Our target is 7,8-dihydroneopterin aldolase, with this sequence: MPDQILISDLLLRTIIGINEEEREKKQDVLINISMQVDLKAAGHSDQIKDAVNYRTITKEIIDLVEHSRFQLVETMAHEVARICLSDERVECAEVRIEKPGALRFARSVGVSVARRREDYQQ

We start from this nanobody: EVQLVESGGGLVQPGGSLTLSCAASGSISDFLEMAWYRQAPGKKRELVAGIYRLGNKLYMDSVKGRFTISRDNAKNSVYLQMNSLRAEDTAVYYCAAGNFGYSKPAYWGQGTLVTVSS

The predicted pose of the binder on its target:
Amino acid sequence: MPDQILISDLLLRTIIGINEEEREKKQDVLINISMQVDLKAAGHSDQIKDAVNYRTITKEIIDLVEHSRFQLVETMAHEVARICLSDERVECAEVRIEKPGALRFARSVGVSVARRREDYQQ
Amino acid sequence: EVQLVESGGGLVQPGGSLTLSCAASGSISDFLEMAWYRQAPGKKRELVAGIYRLGNKLYMDSVKGRFTISRDNAKNSVYLQMNSLRAEDTAVYYCAAGNFGYSKPAYWGQGTLVTVSS
């Protein structure tokens, strides 16, 4: 397994979906992120400058999600992954976004995407 | 209703530098992303650099280490400092602003031409 930074169970509320009721009321979204990053330099140096600043990445993600009105969870995940790639040391970002309780009899429904910086060139 | 106007383009020699500016007619502090795109003749428009509302910056690999994006919310302006310019940087450069409810920027400028040539 390559080295990873994990942001687990980030629970936010936002407007998401195409349904009329969804356009008017915020829903819970549960976000799980894995960023592929070589952590050896930070592990050897114990220096903040060698570490990915996951705190600022998380703040940008919260800001994006809470101020957004996406129709599709696929689009939200695509944009969340792009924020993760704002640190050049992040090689790949995997983002899972779930809507808890959105389907009868399912704990949740959602998407999982994996993105590299090249996926955003157009 | 925000208008974006780019300036600073021109003719420059390879290895040279230019600073592009983007002036907005309204407040830019509310946009979740400001970005620079470019389009070379006969090619698709491509993202060059972005800056998120809280300050995180994103650069495409082709410009990393050579270009710097910045913003000044008090002046409602976004800048692109371009160093070590190459012939392949020749393009029309567009300023763009995104509001996150759309996967694409909501506002575009008219563009400013950068030509890198001997």
């Amino acid at each position: 397994m390559p080295d990873q930074i994990l942001i687990s169970d980030l629970l936010l509320r936002t407007i998401i979906g195409i349904n009329e009721e969804e356009r008017e009321k915020k829903q819970d979204v549960l976000i799980n992120i894995s960023m592929q990053v070589d952590l050896k330099a930070a592990g050897h140096s114990d220096q903040i400058k060698d570490a990915v600043n996951y705190r600022t990445i998380t703040k940008e993600i919260i800001d994006l999600v809470e101020h957004s009105r996406f129709q599709l969870v696929e689009t939200m995940a695509h944009e969340v992954a792009r924020i993760c790639l704002s640190d050049e040391r992040v090689e790949c970002a995997e983002v899972r976004i779930e809507k808890p309780g959105a389907l009868r009899f399912a704990r949740s429904v959602g998407v999982s995407v994996a993105r590299r910086r090249e996926d955003y060139q157009q | 209703e925000v208008q974006l106007v780019e300036s600073g383009g021109g003719l420059v020699q390879p290895g040279g530098s230019l600073t592009l500016s983007c002036a907005a007619s309204g407040s830019i502090s509310d946009f979740l992303e400001m970005a620079w795109y470019r389009q070379a003749p006969g090619k698709k428009r491509e993202l060059v650099a972005g800056i998120y509302r809280l300050g995180n910056k994103l650069y495409m690999d082709s410009v990393k280490g050579r270009f710097t994006i910045s913003r000044d919310n008090a002046k409602n302006s976004v800048y692109l400092q371009m160093n070590s310019l190459r012939a392949e940087d020749t393009a029309v450069y567009y300023c763009a602003a995104g509001n996150f409810g759309y996967s694409k920027p909501a506002y575009w400028g008219q563009g400013t031409l950068v030509t890198v040539s001997s």

Every structure and every verdict on binding here comes from computation rather than experiment.

Our first mutant combines L32T in CDR1 with N56T in CDR2. In the starting design, our first reference, Leu32 only grazes the target's Asp63, Leu64 and His67. Asn56 rests against the target's Thr56 and Glu60, hydrogen-bonding to Ser86 and, through its backbone, to Glu60. Predicted binding after these mutations is about the same, so the reference stays. The binder's Thr32 meets the target's Leu64 and its Thr56 adds a hydrogen bond to Glu60, perhaps offsetting the lost bond to Ser86.

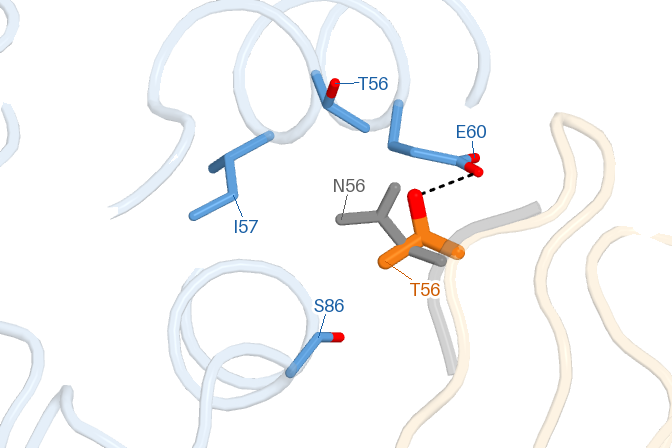
Here is N56T, with the old side chain gray, the new one orange, and the target's Thr56, Ile57, Glu60 and Ser86 blue. The close-ups each come from a single predicted structure, whose polar contacts are dashed; only those that persist from model to model count as bonds in the text.

Next come G55R and N56K in CDR2, where both original residues make backbone hydrogen bonds to the target's Glu60. Our calculations indicate that this pair strongly disfavors complex formation. Those bonds survive, but the nanobody shifts: its Glu33 loses a salt bridge to the target's Arg82, and its Leu58 leaves Leu85 and Arg117. Two long side chains may be hard to fit here.

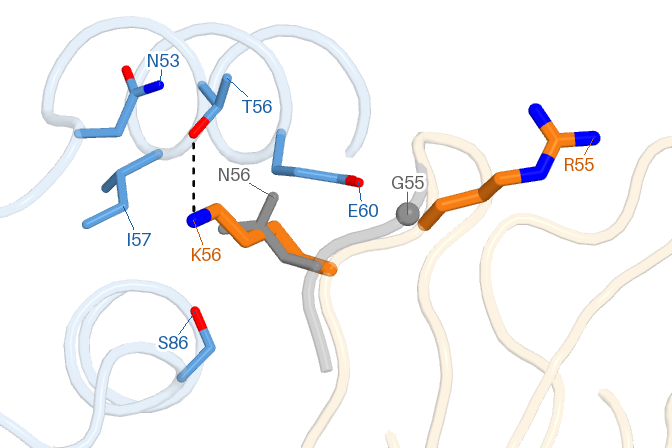
We see N56K and G55R with the target's Asn53, Thr56, Ile57, Glu60 and Ser86.

Now take Y52H in CDR2 with G101W in CDR3. Tyr52 lies against the target's Glu60 and Ile83 and hydrogen-bonds to Arg82, while Gly101 brushes Arg69 and Phe70. Predicted affinity for the target worsens sharply. The mutant cannot be placed reliably, so we have no new contacts to tell us which mutation is responsible.

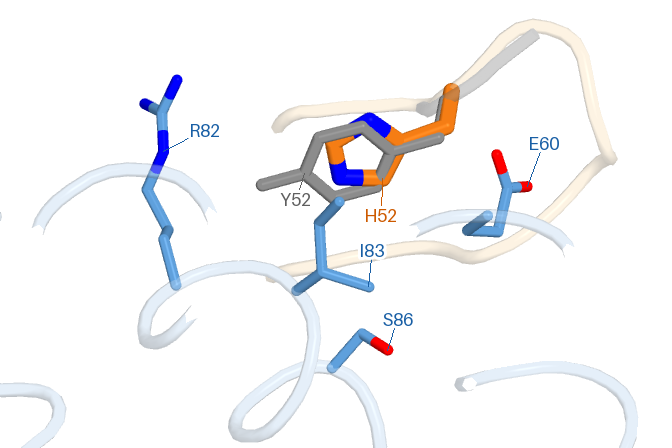
Y52H is overlaid on the reference pose, with the target's Glu60, Arg82, Ile83 and Ser86.

In CDR1, we have L32R and E33F. Leu32 makes only glancing contact, and Glu33 forms a salt bridge with the target's Arg82 while sitting near its negatively charged Glu79. Modelled binding after these mutations is stronger, and this mutant becomes the reference. Arg32 forms a salt bridge with the target's Asp63 and leans on His67, while Phe33 lies against Arg82. A new charge pair and relief from repulsion plausibly suit this acidic surface, though we cannot divide the credit.

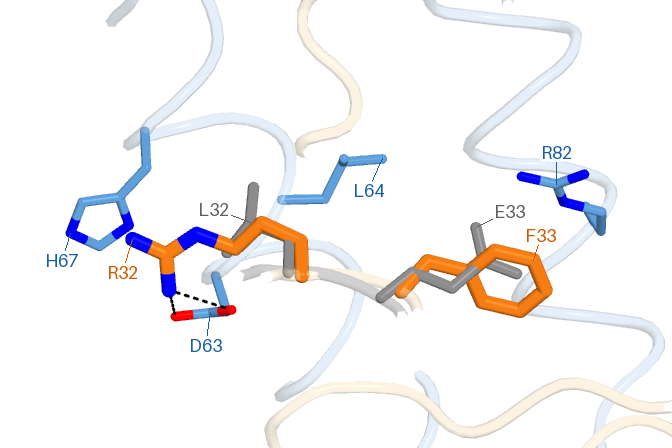
L32R and E33F appear with the target's Asp63, Leu64, His67 and Arg82.

K57T changes a CDR2 lysine that just reaches the target's Ser86. Our calculations indicate that it disfavors complex formation, so we keep Lys57. Threonine makes the same faint contact, leaving the result unexplained, although losing a positive charge might matter against an acidic target.

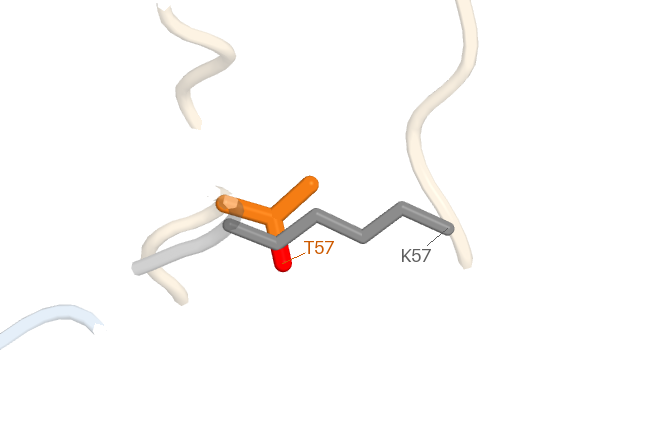
This is K57T, with no target residue close enough to draw.

Consider R53H with L54Y, also in CDR2. Arg53 forms a salt bridge with the target's Asp63. Leu54 nestles against Lys59, Glu60 and Asp63 on the same target helix, its backbone bonded to Glu60. Expected affinity falls a long way. The nanobody adopts a different pose, with His53 making no lasting contact and Tyr54 over at the target's Phe70 and Glu79. The original pair probably helps anchor the loop on that helix.

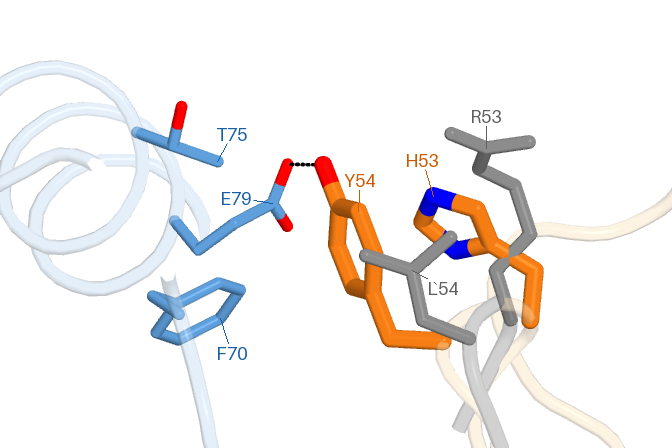
L54Y and R53H are shown by the target's Phe70, Thr75 and Glu79, with the old binder overlaid on the new pose.

G98Q adds a side chain in CDR3, where Gly98 has no consistent contact with the target. Predicted binding after G98Q is stronger, and we carry it into the reference. Gln98 hydrogen-bonds to the target's Arg82. The likely advantage is that glutamine has the reach, and the neutral amide, to accept a hydrogen bond from arginine.

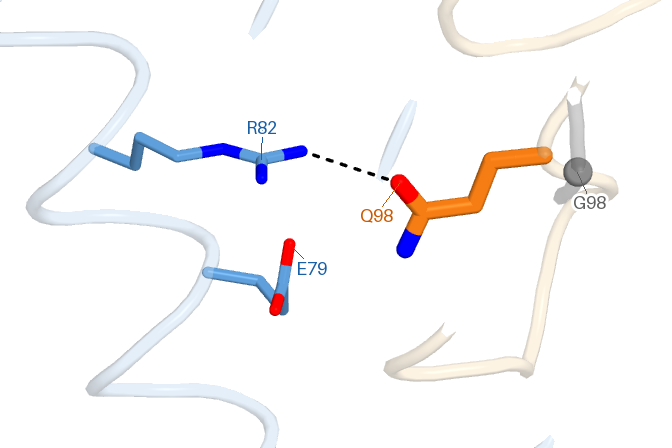
Here is G98Q with the target's Glu79 and Arg82.

R53S, on its own, replaces the CDR2 arginine paired with the target's Asp63. The calculations indicate that it disfavors complex formation, so Arg53 stays. Ser53 still hydrogen-bonds to Asp63, but a short, neutral hydroxyl is apparently a poor substitute for a salt bridge.

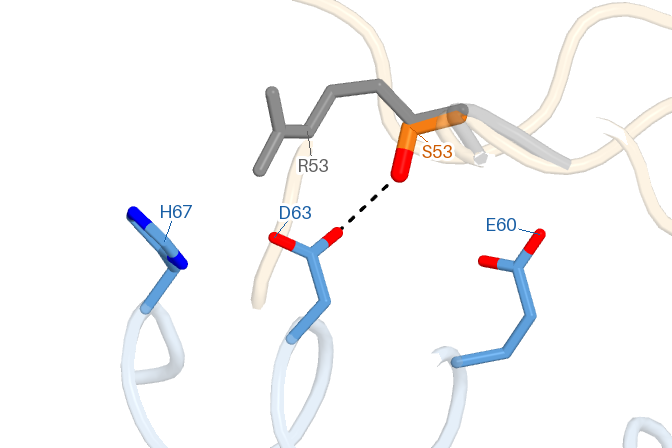
We see R53S with the target's Glu60, Asp63 and His67.

Then we have N56Y with F100L. The binder's Asn56 now hydrogen-bonds to the target's Thr56, Ser86 and Glu60, while Phe100 in CDR3 covers the target's Asp63, Leu64 and His67. Computed affinity worsens greatly. No dependable pose emerges. Tyrosine may crowd the site, or leucine may cover the helix less well, but both are conjecture.

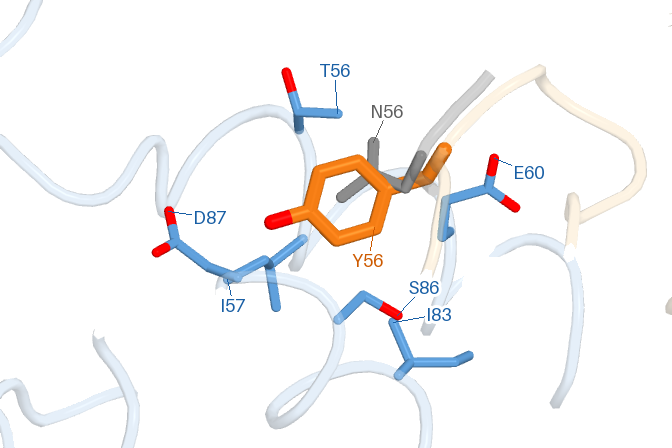
N56Y is drawn with the target's Thr56, Ile57, Glu60, Ile83, Ser86 and Asp87.

The next mutant pairs L54A with S103Y. Leu54 spans the target's Lys59, Glu60 and Asp63, and Ser103 in CDR3 skims Thr75 and Glu79. Binding after these mutations is predicted to be much weaker. Ala54 retains only Glu60, and although Tyr103 settles against the target's Thr75, the binder's Phe100 loses touch with Leu64. Thinner packing along the helix may outweigh the contacts gained.

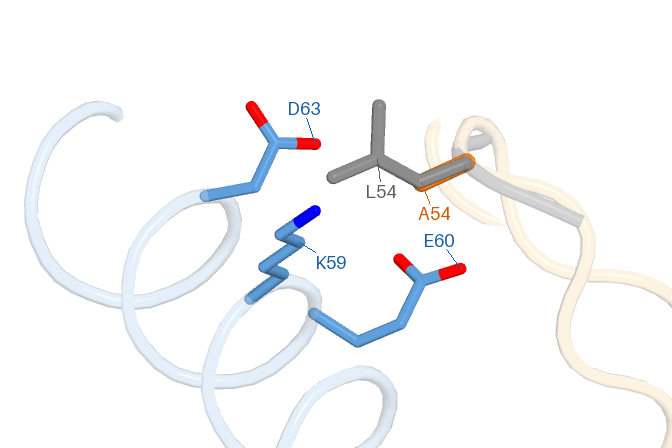
This is L54A with the target's Lys59, Glu60 and Asp63.

F33W and Q98K alter two partners of the target's Arg82, the ring that lies against it and the amide that bonds to it. Our calculations indicate that they strongly disfavor complex formation. The pose shifts, neither new residue holds a contact, and the binder's Arg32 loses the target's Leu64 and Glu79, its partners in the current reference. Lysine may be repelled by Arg82, and tryptophan may be too large.

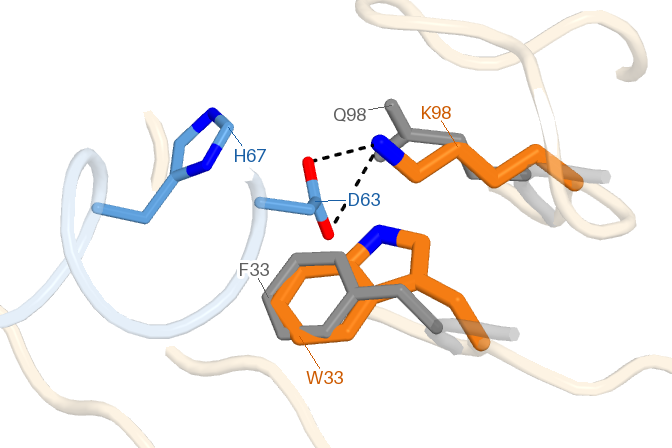
Q98K and F33W are shown with the target's Asp63 and His67, the old binder overlaid on the new pose.

With R53E and K57D, we reverse two CDR2 charges, one paired with the target's Asp63 and one at the edge of Ser86. Predicted affinity drops steeply. There is no trustworthy pose to inspect, but repulsion from the target's Asp63 and Glu60 is a reasonable suspicion.

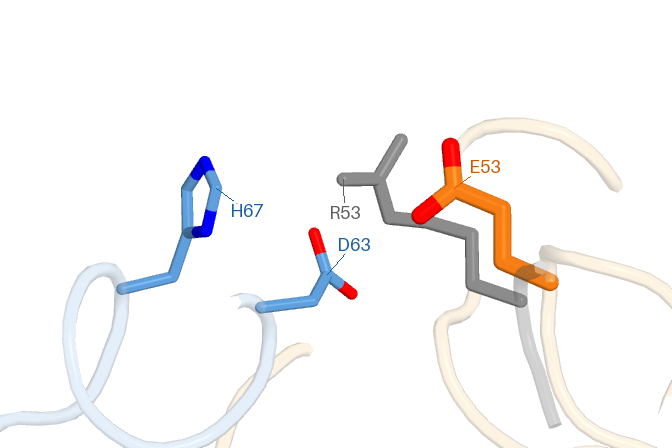
R53E is overlaid on the reference pose, with the target's Asp63 and His67.

L54R and N56K put positive charges into that loop, replacing the leucine beside the target's Lys59 and the asparagine bonded to its Thr56 and Ser86. Modelled binding after these mutations is far weaker. Arg54 keeps the packing but sits close to the like-charged Lys59, and the binder's Lys56 lacks the hydrogen bond to Ser86. Positive charge, it seems, has to be placed with care.

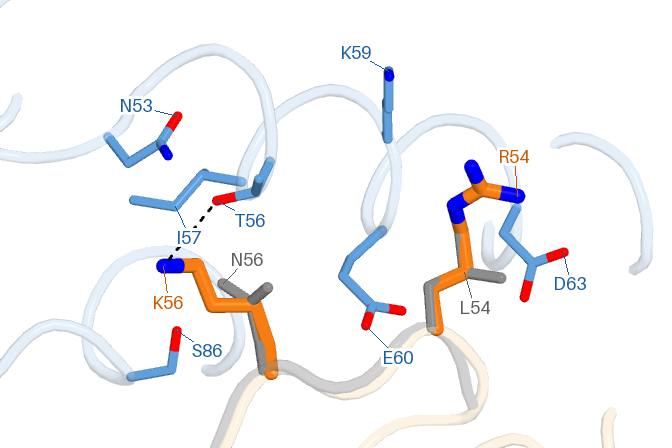
N56K and L54R appear with the target's Asn53, Thr56, Ile57, Lys59, Glu60, Asp63 and Ser86.

Y52N changes only the tyrosine that touches the target's Glu60, Ile83 and Arg82. Our calculations indicate that it heavily disfavors complex formation. As with the mutant carrying histidine here, no convincing pose is found. Tyrosine's ring and hydroxyl probably bridge the two target helices in a way shorter side chains cannot.

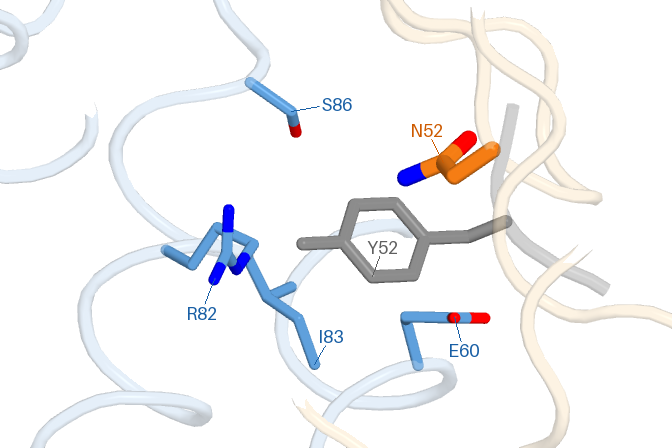
Here is Y52N with the target's Glu60, Arg82, Ile83 and Ser86.

L54N and N56L swap the leucine lying along the target's Lys59 to Asp63 stretch with the asparagine bonded to its Thr56 and Ser86. Expected affinity is much worse. Asn54 touches only Glu60, Leu56 packs without hydrogen bonds, and the binder's Gly55 loses its backbone bond to Glu60. The loop's composition is unchanged, so the placement of polar and nonpolar groups appears to be what matters.

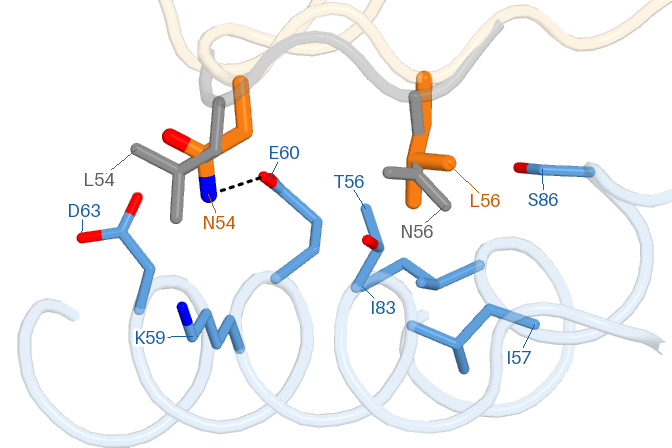
We see N56L and L54N with the target's Thr56, Ile57, Lys59, Glu60, Asp63, Ile83 and Ser86.

In CDR3, we turn to G101S and A106V. Gly101 lightly touches the target's loop at Ser68, Arg69 and Phe70, and Ala106 has no regular partner. Predicted binding after these mutations is stronger, and both join the reference. Neither new residue keeps a contact with the target, so the contacts do not explain the gain.

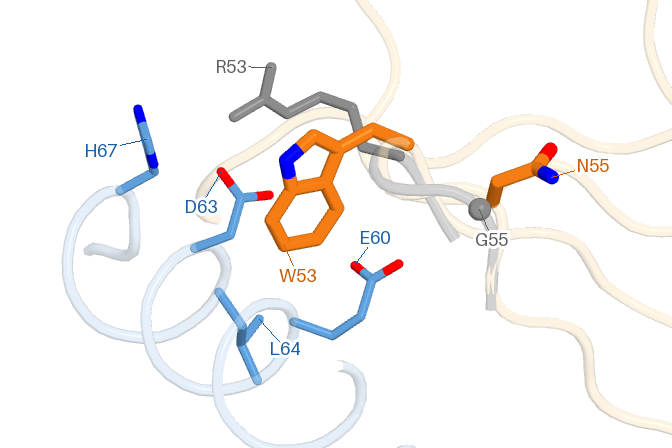
R53W and G55N are overlaid on the reference pose, with the target's Glu60, Asp63, Leu64 and His67.



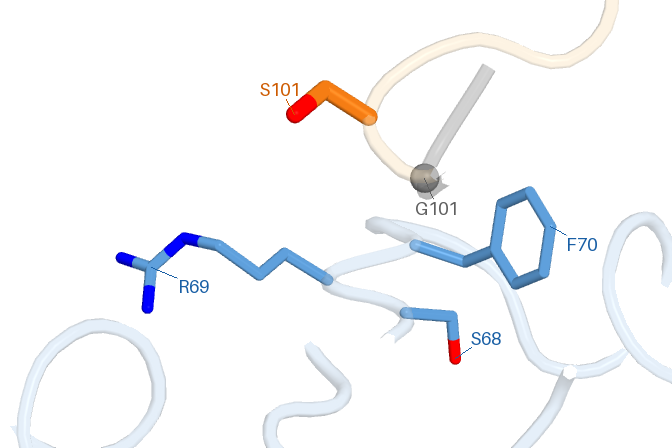
G101S is drawn with the target's Ser68, Arg69 and Phe70.

Just before that CDR3 pair, and against the reference without it, comes R53W with G55N in CDR2. Arg53 supplies the salt bridge to the target's Asp63, and Gly55 a backbone bond to Glu60. Our calculations indicate that this mutant strongly disfavors complex formation, and it is set aside. Its placement is uncertain, so we can only suspect the lost charge or a strained turn.

Now consider L58G in CDR2 with Y102A in CDR3. Leu58 sits among the target's Arg82, Leu85, Ser86 and Arg117, while Tyr102 grazes Phe70. Computed affinity worsens greatly. Gly58 scarcely reaches Ser86, and Ala102 has no stable contact. The binder's Phe33 and Tyr52 also lose their hold on Arg82, and Asn56 its bond to Ser86, suggesting that Leu58 braces its neighbors, though Y102A may contribute.

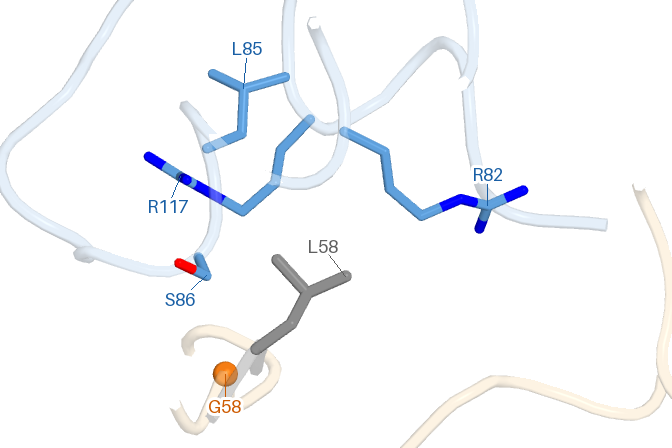
This is L58G with the target's Arg82, Leu85, Ser86 and Arg117.

The best design overall carries L32R, E33F, G98Q, G101S and A106V. Its interface is modelled with confidence, and it is predicted to bind far better than the start.

Here is its sequence: EVQLVESGGGLVQPGGSLTLSCAASGSISDFRFMAWYRQAPGKKRELVAGIYRLGNKLYMDSVKGRFTISRDNAKNSVYLQMNSLRAEDTAVYYCAAQNFSYSKPVYWGQGTLVTVSS

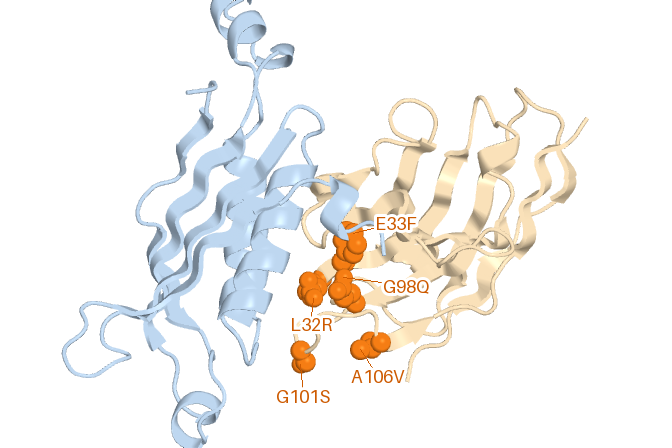
The whole complex has the target pale blue and the binder pale orange, with side chains that differ from the start as orange spheres.

So what does this target want? Along its helix from Thr56 to His67, the predictions favor a binder with a positive Arg53 for Asp63, nonpolar packing from Leu54 and Phe100, and a compact polar residue at position 56, with the backbone of binder residues 54 to 56 bonded to Glu60. Around the target's Arg82, they favor uncharged partners: the rings of Phe33 and Tyr52, the hydrophobic Leu58 and the amide of Gln98. They also favor arginine at binder position 32, which ends up paired with the target's Glu79.

With the caution that many mutations come in pairs, the predictions argue against shrinking the binder's Tyr52, Leu54 or Leu58, adding bulk at positions 55 and 56, stripping CDR2 of its positive charges, or placing new ones beside the target's Lys59 or at binder position 98.